# Substitutions in an antibody against a ParE-like toxin domain

The target, a ParE-like toxin domain-containing protein from Xenorhabdus: MMICHSRTPEKIMSKAKMQLNRFKQGERISRKVKCTGKQKGAYSTLKINVGAFWRLLSRDAGKNWELMTHERYNKEILK

The starting antibody Fv: VH: EVQLVQSGPELKKPGASVKVSCKASGYTFTHNLMNWVRQAPGQGLEWMGWINPDTGEPTYADDFKGRFVFSLDTSVSTAYLQISSLKAEDTAVYYCERDDEQSNWGQGTLVTVSS VL: DIQVTQSPSSLSASVGDRVTITCITSTDVDYYLNWYQQKPGKVPKLLISGYHRLQPGVPSRFSGSGSGTDFTLTISSLQPEDVATYYCLQDGSTPETFGQGTKVEIK

Backbone model:
């Protein structure tokens, strides 16, 4: 499941869906992320790059994903 | 190595149709959007649209909604551009371009429409 | 649709000159501005993505700057092999839009 915030470019939406299909097919395109502010979700928190400027973030080991800019992603992982 | 190899040049009369192919290799075809770009002789680059090879869904720029059709054959990792009811103004080089951070271009296909 | 106005249309400079090419978009495109080089008789080549990210293998004399609506490609010291037409492309909105191009020549 993927949610996104307003004003995501159409090309980025298409790329994000492609990346999630690859993840669902078992490709190793995700990376584990440690949140520097809190440790609780560090090993269940995953990211997928969507080009240079967008990220998919999951806090539940890949069940639900949020599409965000890399700037917002950087803020989110500090929480 | 990523390669996009396009079909050869075409000489057509007005009213005919043409189908340009773009065969991809060196990556998984369904992982990237495929753009089509036009360049008329001596002119600039013009974005025509893309096709999503994961879904088959095309997106067209307004000037290319109609006579221009993007399609795929994923079994041979090939994208196609078909132009119907050719006009002299369709004379151009047509490029396919893999939408990736490092970008990859086909060599271009010259389509010449002349009486 | 976003309009992209590229200037100048052409320029002629000496080897070693600093060359500046600009693109102005009608609407804020954040960082979604790319620069392409097309040498005579060749296919286009991506030089810069995300307004400032230099592609692998592109000489460091090329740089990109700007933000929002005003973007600049700079060649710090023009070389003979830099003779080409340069295009910007906004890809932050659909349809994507190329600038009309800047032809760079050596005097």

The site combines a helical stretch of the target, running through E10, K11, K15, M18, N21 and R22, with a largely hydrophobic patch around P9, F53 and W54. At the start, VH covers the helical stretch and VL meets the patch, while acidic side chains from both converge on target K11.

Every structure here is computed, and the effect of each substitution is inferred from those models without any measurement. Antibody residues are labelled VH or VL and numbered sequentially along each chain; residues without a chain label belong to the target. Each round modifies the working design, the best one so far.

## VH T30S/L33I/D54A and VL R53I

After VH T30S/L33I/D54A and VL R53I, is the antibody predicted to bind more or less avidly? Less avidly, it seems.

VH A54 cannot make the aspartate's hydrogen bond to N21, and VH I33 trades contact with S14 and M18 for K15. VH S30 still only grazes M18, and VL I53 stays against F53. New hydrogen bonds form elsewhere, but VL D91 loses its salt bridge to K11. No single substitution can be blamed.

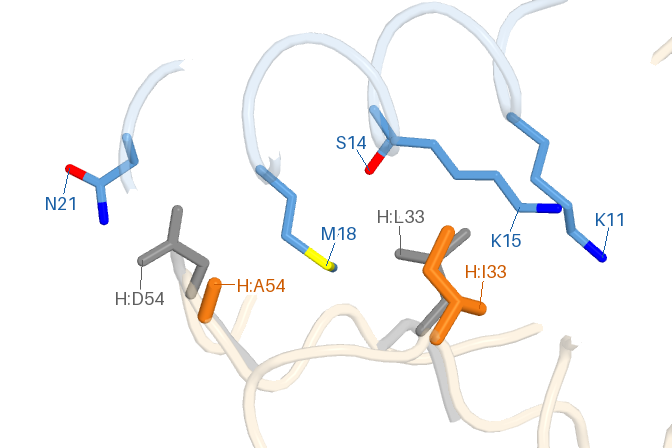
VH L33I/D54A near target K11, S14, K15, M18 and N21, with old side chains in gray, new ones in orange and target residues in blue. Each close-up shows one of several predicted models, with close polar atoms joined by dashes; a bond that most other predictions lack is treated as absent in the text.

## VH E101S

Is the VH E101S variant worse at binding than the working design? Yes, it is predicted to be far worse.

VH E101, in CDR-H3, hydrogen-bonds to the backbone of A52. With serine there, the complex cannot be modelled reliably. The shorter side chain may fail to reach that target loop.

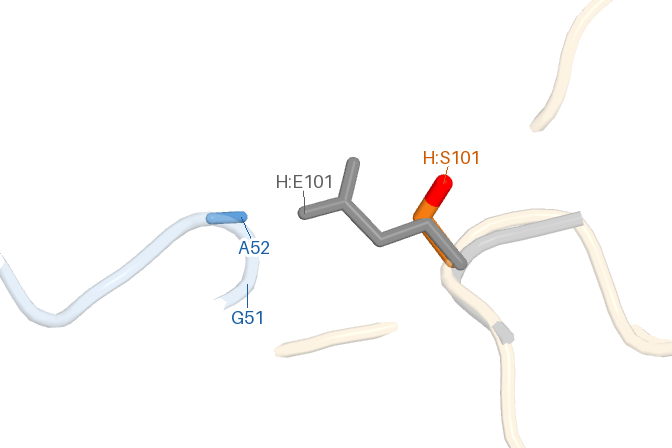
VH E101S with target G51 and A52.

## VL Y32L

Does VL Y32L make a better, worse or equivalent binder? A worse one, by prediction.

The CDR-L1 tyrosine rests on P9 and hydrogen-bonds to W54. Leucine gives up both and touches F53 instead, while neighbouring VL Y31 shifts from F53 to E71. This branched side chain appears to seat the loop differently.

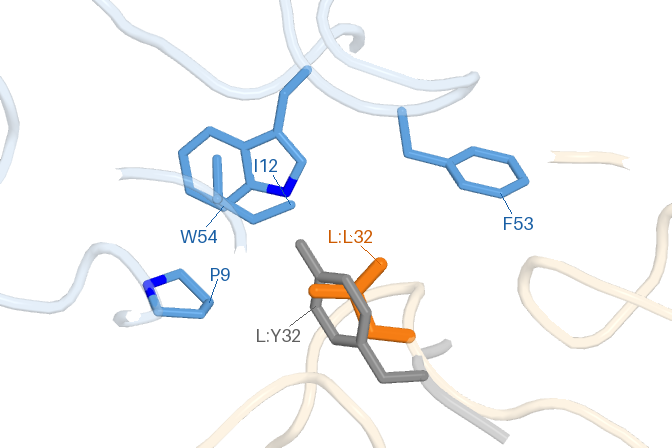
VL Y32L with target P9, I12, F53 and W54.

## VL Y31F

With VL Y31F, should we expect more or less avid binding? More avid, and the substitution is carried forward.

Both rings lie against F53, so the contacts do not explain the gain. Removing the hydroxyl may simply suit a hydrophobic setting.

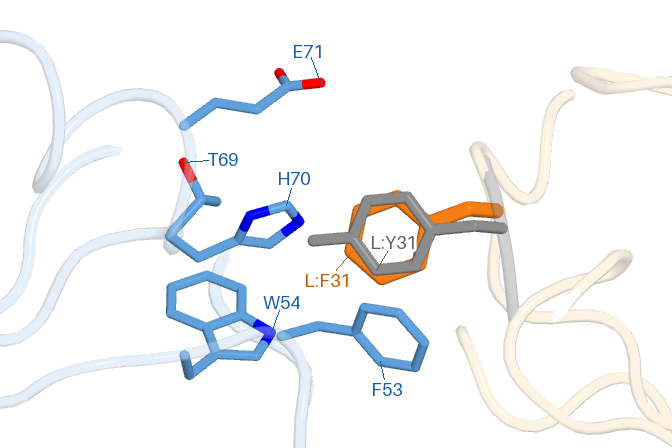
VL Y31F with target F53, W54, T69, H70 and E71.

## VH W50Y/N52S and VL Y32F/G50Q

Does VH W50Y/N52S with VL Y32F/G50Q bind worse than the working design? Yes, according to the prediction.

VH Y50 keeps K11 and hydrogen-bonds to S14 but leaves E10, and VH S52 hardly reaches M18. VL F32 retains P9 and W54 without the tyrosine's hydrogen bond, while VL Q50 adds contact with F53. The VL D91 salt bridge to K11 also goes. The losses seem to outweigh the gains, though we cannot apportion them.

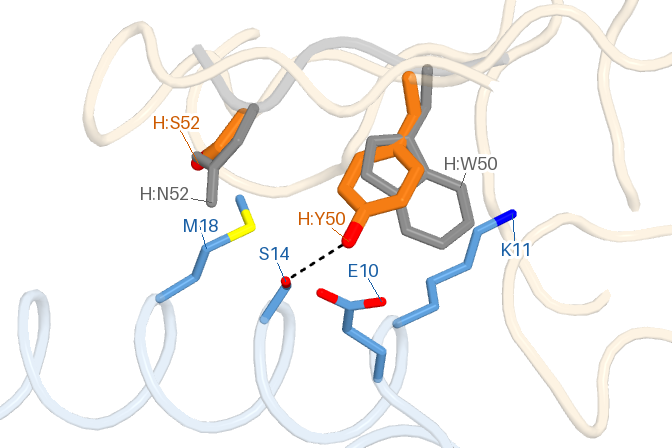
VH W50Y/N52S with target E10, K11, S14 and M18.

## VH N32M

How does VH N32M compare: better, worse or equivalent? Its predicted binding is worse.

Asparagine and methionine alike only brush M18, and VH L33 even gains contact with K15. The contacts offer no explanation, though the asparagine might help shape CDR-H1.

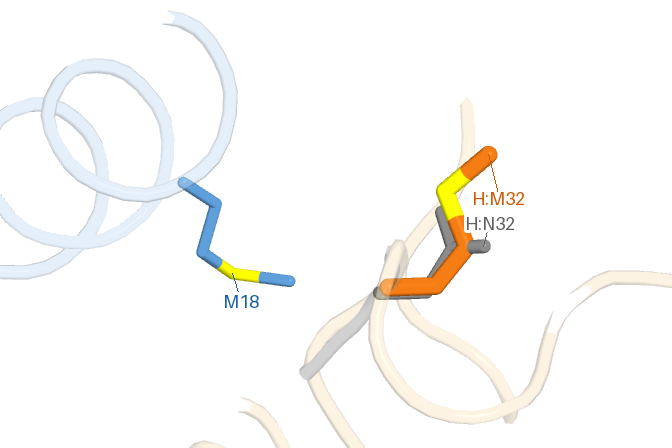
VH N32M with target M18.

## VH H31N

Does VH H31N make binding more or less avid? Less avid, the model suggests.

The CDR-H1 histidine leans on R22 and hydrogen-bonds to E27. Asparagine keeps the first contact but loses the second, probably because it is too short to serve both.

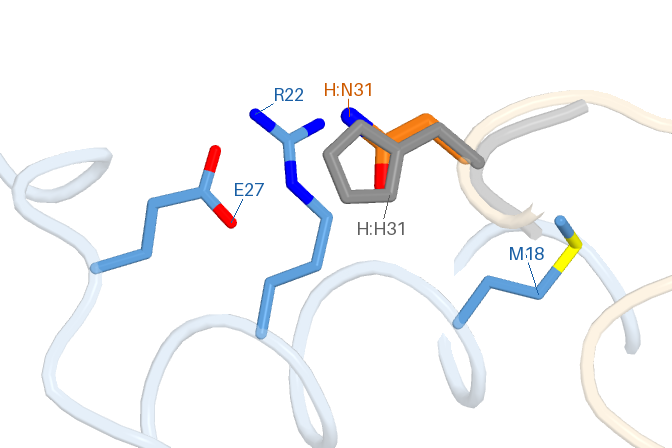
VH H31N with target M18, R22 and E27.

## VH L33Y/W50E/E101T and VL S49F

Is VH L33Y/W50E/E101T with VL S49F a worse binder than the working design? Yes, far worse in the prediction.

No dependable placement emerges, so we know only what was replaced. VH L33 and W50 flanked K11, VH E101 held the loop at G51 and A52, and framework residue VL S49 skimmed F53. Losing the glutamate is a plausible cause, given VH E101S, but the other substitutions may contribute.

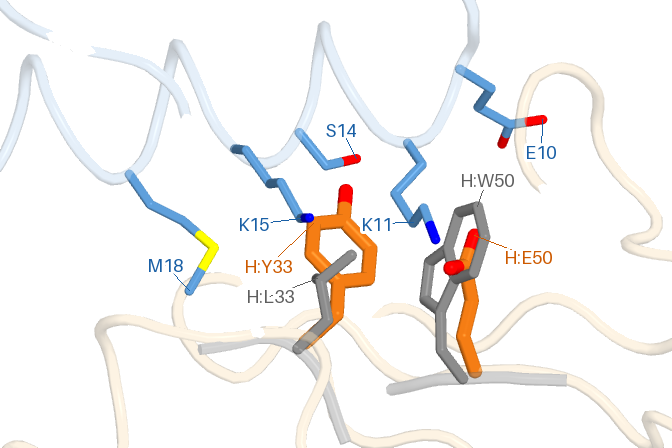
VH L33Y/W50E laid onto the earlier design's pose, with target E10, K11, S14, K15 and M18.

## VH N52L

Is VH N52L better, worse or equivalent? About equivalent in predicted binding, so the working design stays.

In CDR-H2, leucine touches S14 where asparagine touched M18, and VH L33 loses contact with both. The added hydrophobicity seems to rearrange the packing for no net benefit.

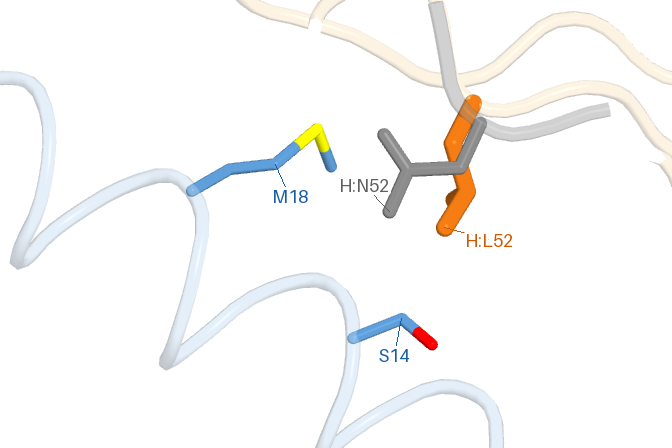
VH N52L with target S14 and M18.

## VH D54Y

After VH D54Y, do we expect the antibody to bind more or less avidly? Far less avidly.

The aspartate sits against M18 and hydrogen-bonds to N21. With tyrosine, the model finds no convincing arrangement. A bulky ring may not fit against the helix here, and it removes the carboxylate that engaged N21.

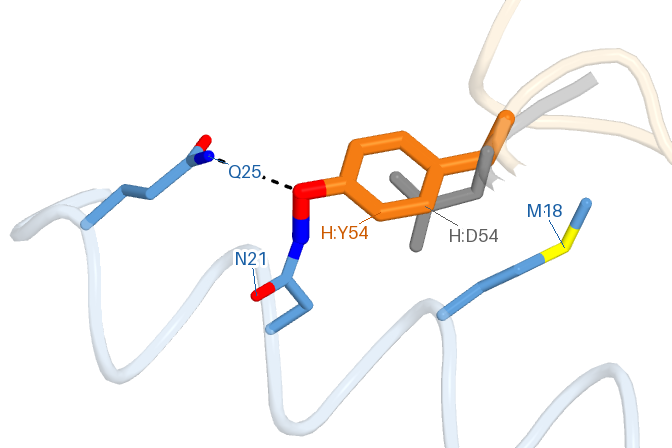
VH D54Y with target M18, N21 and Q25.

## VL F31T

Is the VL F31T variant worse at binding than the working design? Yes, it is computed to be worse.

Threonine makes no lasting contact with the target, whereas phenylalanine lay against F53. The VH H31 hydrogen bond to E27 disappears too. Together with VL Y31F, this suggests the position wants a large, nonpolar ring.

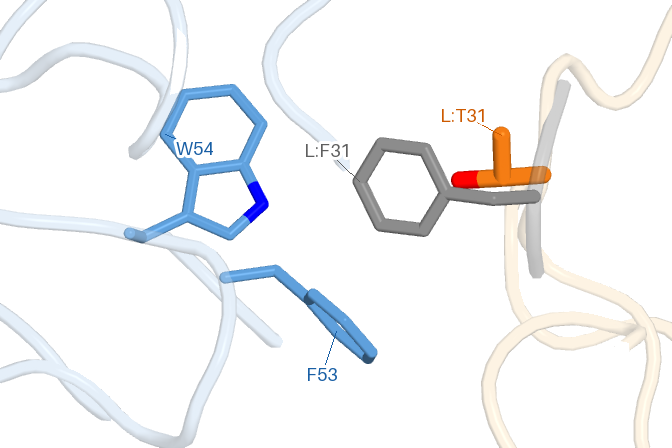
VL F31T with target F53 and W54.

## VL E96Q

What does VL E96Q give us: a better, worse or equivalent binder? The prediction is a worse one.

This CDR-L3 substitution keeps the shape but removes the charge, and the salt bridge to K11 becomes a plain hydrogen bond. The lysine appears to need a negative partner here.

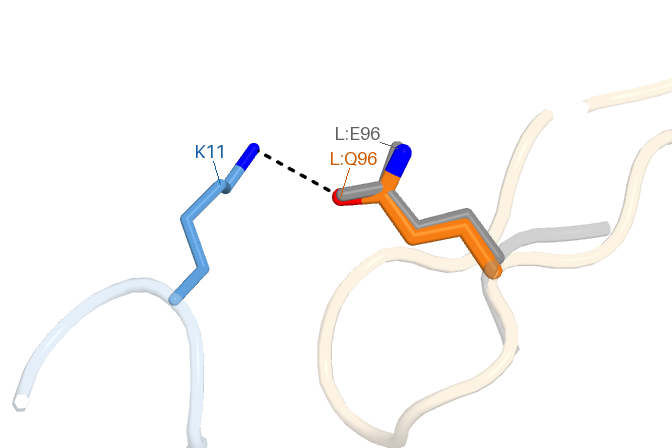
VL E96Q with target K11.

## VL Y32M

Does the antibody bind more or less avidly with VL Y32M? More avidly, by prediction, and methionine joins the working design.

The hydrogen bond to W54 goes, but methionine stays against P9 and W54 and also reaches I12. VL F31 now touches W54 and T69 as well, and VH L33 gains K15. Leucine lost the hydrogen bond too, but also left P9, so a flexible, unbranched chain probably fits this patch better.

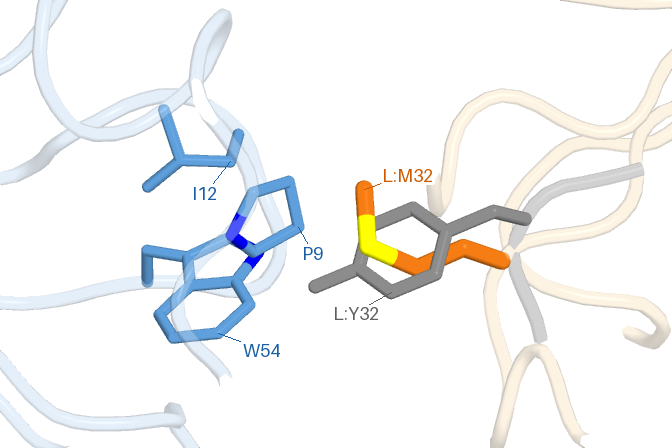
VL Y32M with target P9, I12 and W54.

## VL D91W

Is VL D91W worse at binding than the working design? Yes, the model says so.

Tryptophan contacts K11, I12 and F53 but cannot form the aspartate's salt bridge to K11. VL M32 also loses I12, and VL T94 loses E10. The large ring may be displacing useful packing as well as removing a charge.

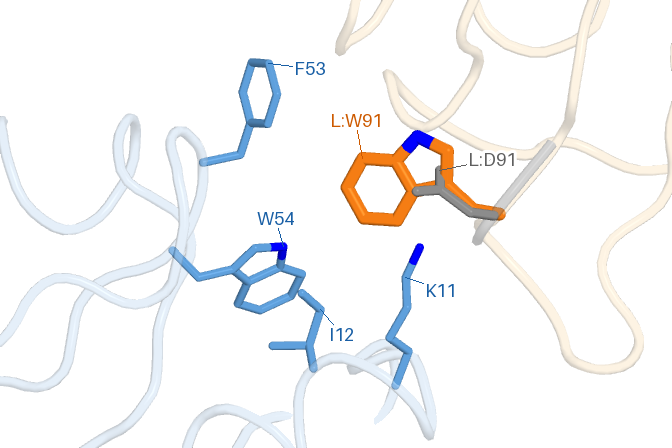
VL D91W with target K11, I12, F53 and W54.

## VL D30W

Should we rate VL D30W better, worse or equivalent? Roughly equivalent in predicted binding, and it is not kept.

The CDR-L1 aspartate has no persistent target contact, while tryptophan reaches R7 and W54. Elsewhere, VH H31 loses a hydrogen bond to R22. Extra contact at the edge of the site need not bring a net gain.

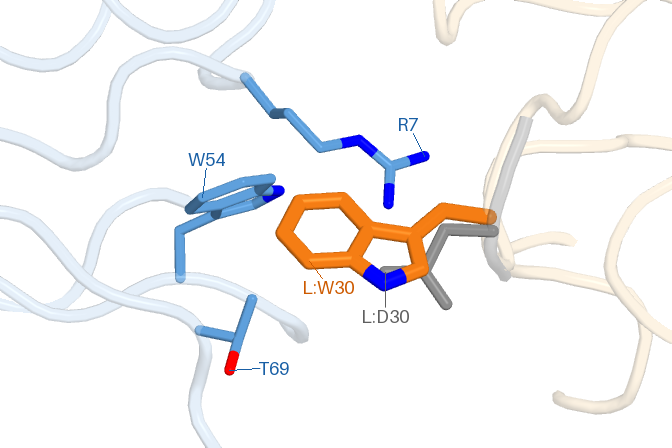
VL D30W with target R7, W54 and T69.

## VH D54E/T55N/T59H and VL G92R

After VH D54E/T55N/T59H and VL G92R, is binding more or less avid? It is predicted to be more avid, and all four are carried forward.

VH E54 preserves the aspartate's contacts with M18 and N21 and lies more closely against N21. VH H59 hydrogen-bonds to E10, which threonine scarcely reached. Position 55 of VH stays clear of the target. VL R92 covers P9, which glycine only grazed, and hydrogen-bonds to the R7 backbone despite the nearby like charge.

VH N35 gains a hydrogen bond to K11, while VL D91 loses its salt bridge there and VH H31 its hydrogen bond to R22. That salt bridge is therefore apparently dispensable in this setting. The credit belongs to the set as a whole.

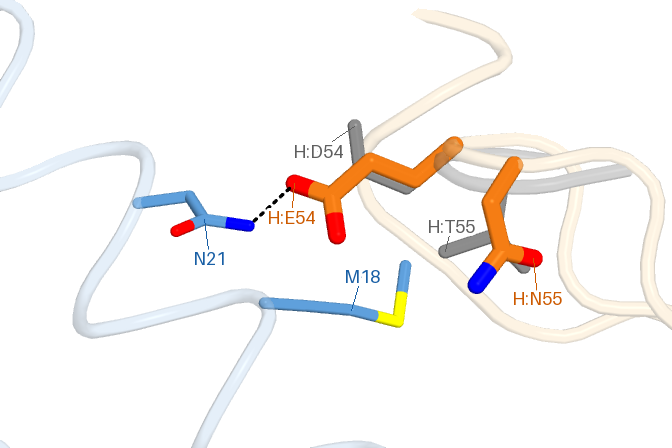
VH D54E/T55N with target M18 and N21.

## VH L33F

Is the VH L33F variant worse at binding than the working design? Yes, worse by prediction.

Phenylalanine keeps the leucine's contacts with K11, K15 and M18 and adds S14, so lost contact is not the explanation. The rigid ring may crowd the helix.

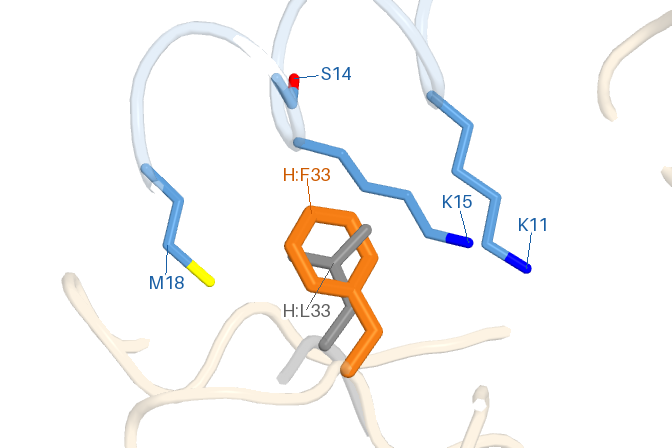
VH L33F with target K11, S14, K15 and M18.

## What the target wants

The best design combines VH D54E/T55N/T59H with VL Y31F/Y32M/G92R. It is predicted to bind far better than the start, with a confidently modelled interface.

Its sequence: VH: EVQLVQSGPELKKPGASVKVSCKASGYTFTHNLMNWVRQAPGQGLEWMGWINPENGEPHYADDFKGRFVFSLDTSVSTAYLQISSLKAEDTAVYYCERDDEQSNWGQGTLVTVSS VL: DIQVTQSPSSLSASVGDRVTITCITSTDVDFMLNWYQQKPGKVPKLLISGYHRLQPGVPSRFSGSGSGTDFTLTISSLQPEDVATYYCLQDRSTPETFGQGTKVEIK

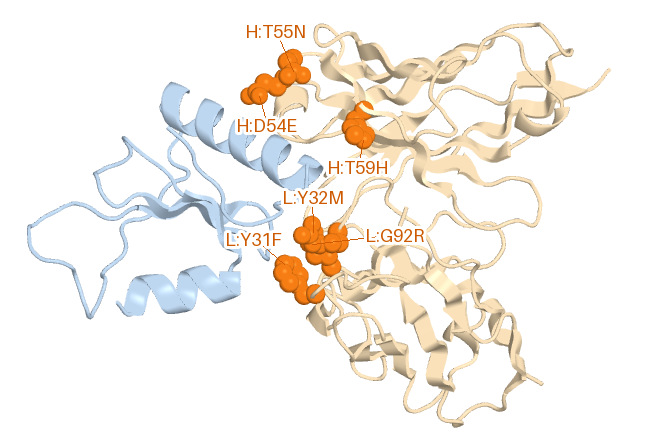
The final complex, with the target in pale blue, the antibody in pale orange and side chains that differ from the start as orange spheres.

Around target K11, the predictions favor negative charge, supplied by VL E96 and by VH D99, which also pairs with K15. VH L33 and W50 provide the hydrophobic flanks, with leucine preferred to phenylalanine at VH 33. Along the helical stretch, they favor polar side chains with enough reach: VH H31 for R22 and E27, and a carboxylate at VH 54 for N21. VH H59 at E10 and VL R92 at R7 and P9 are supported only as part of a set.

On the hydrophobic patch, the predictions favor phenylalanine at VL 31 against F53 and W54, and flexible methionine at VL 32 against P9, I12 and W54. Beside it, glutamate at VH 101 should stay against G51 and A52.

They argue against shortening VH E101, VH H31 or VL F31, neutralizing VL E96, placing methionine at VH 32 or leucine at VL 32, and forcing large rings into VH 33, VH 54 or VL 91.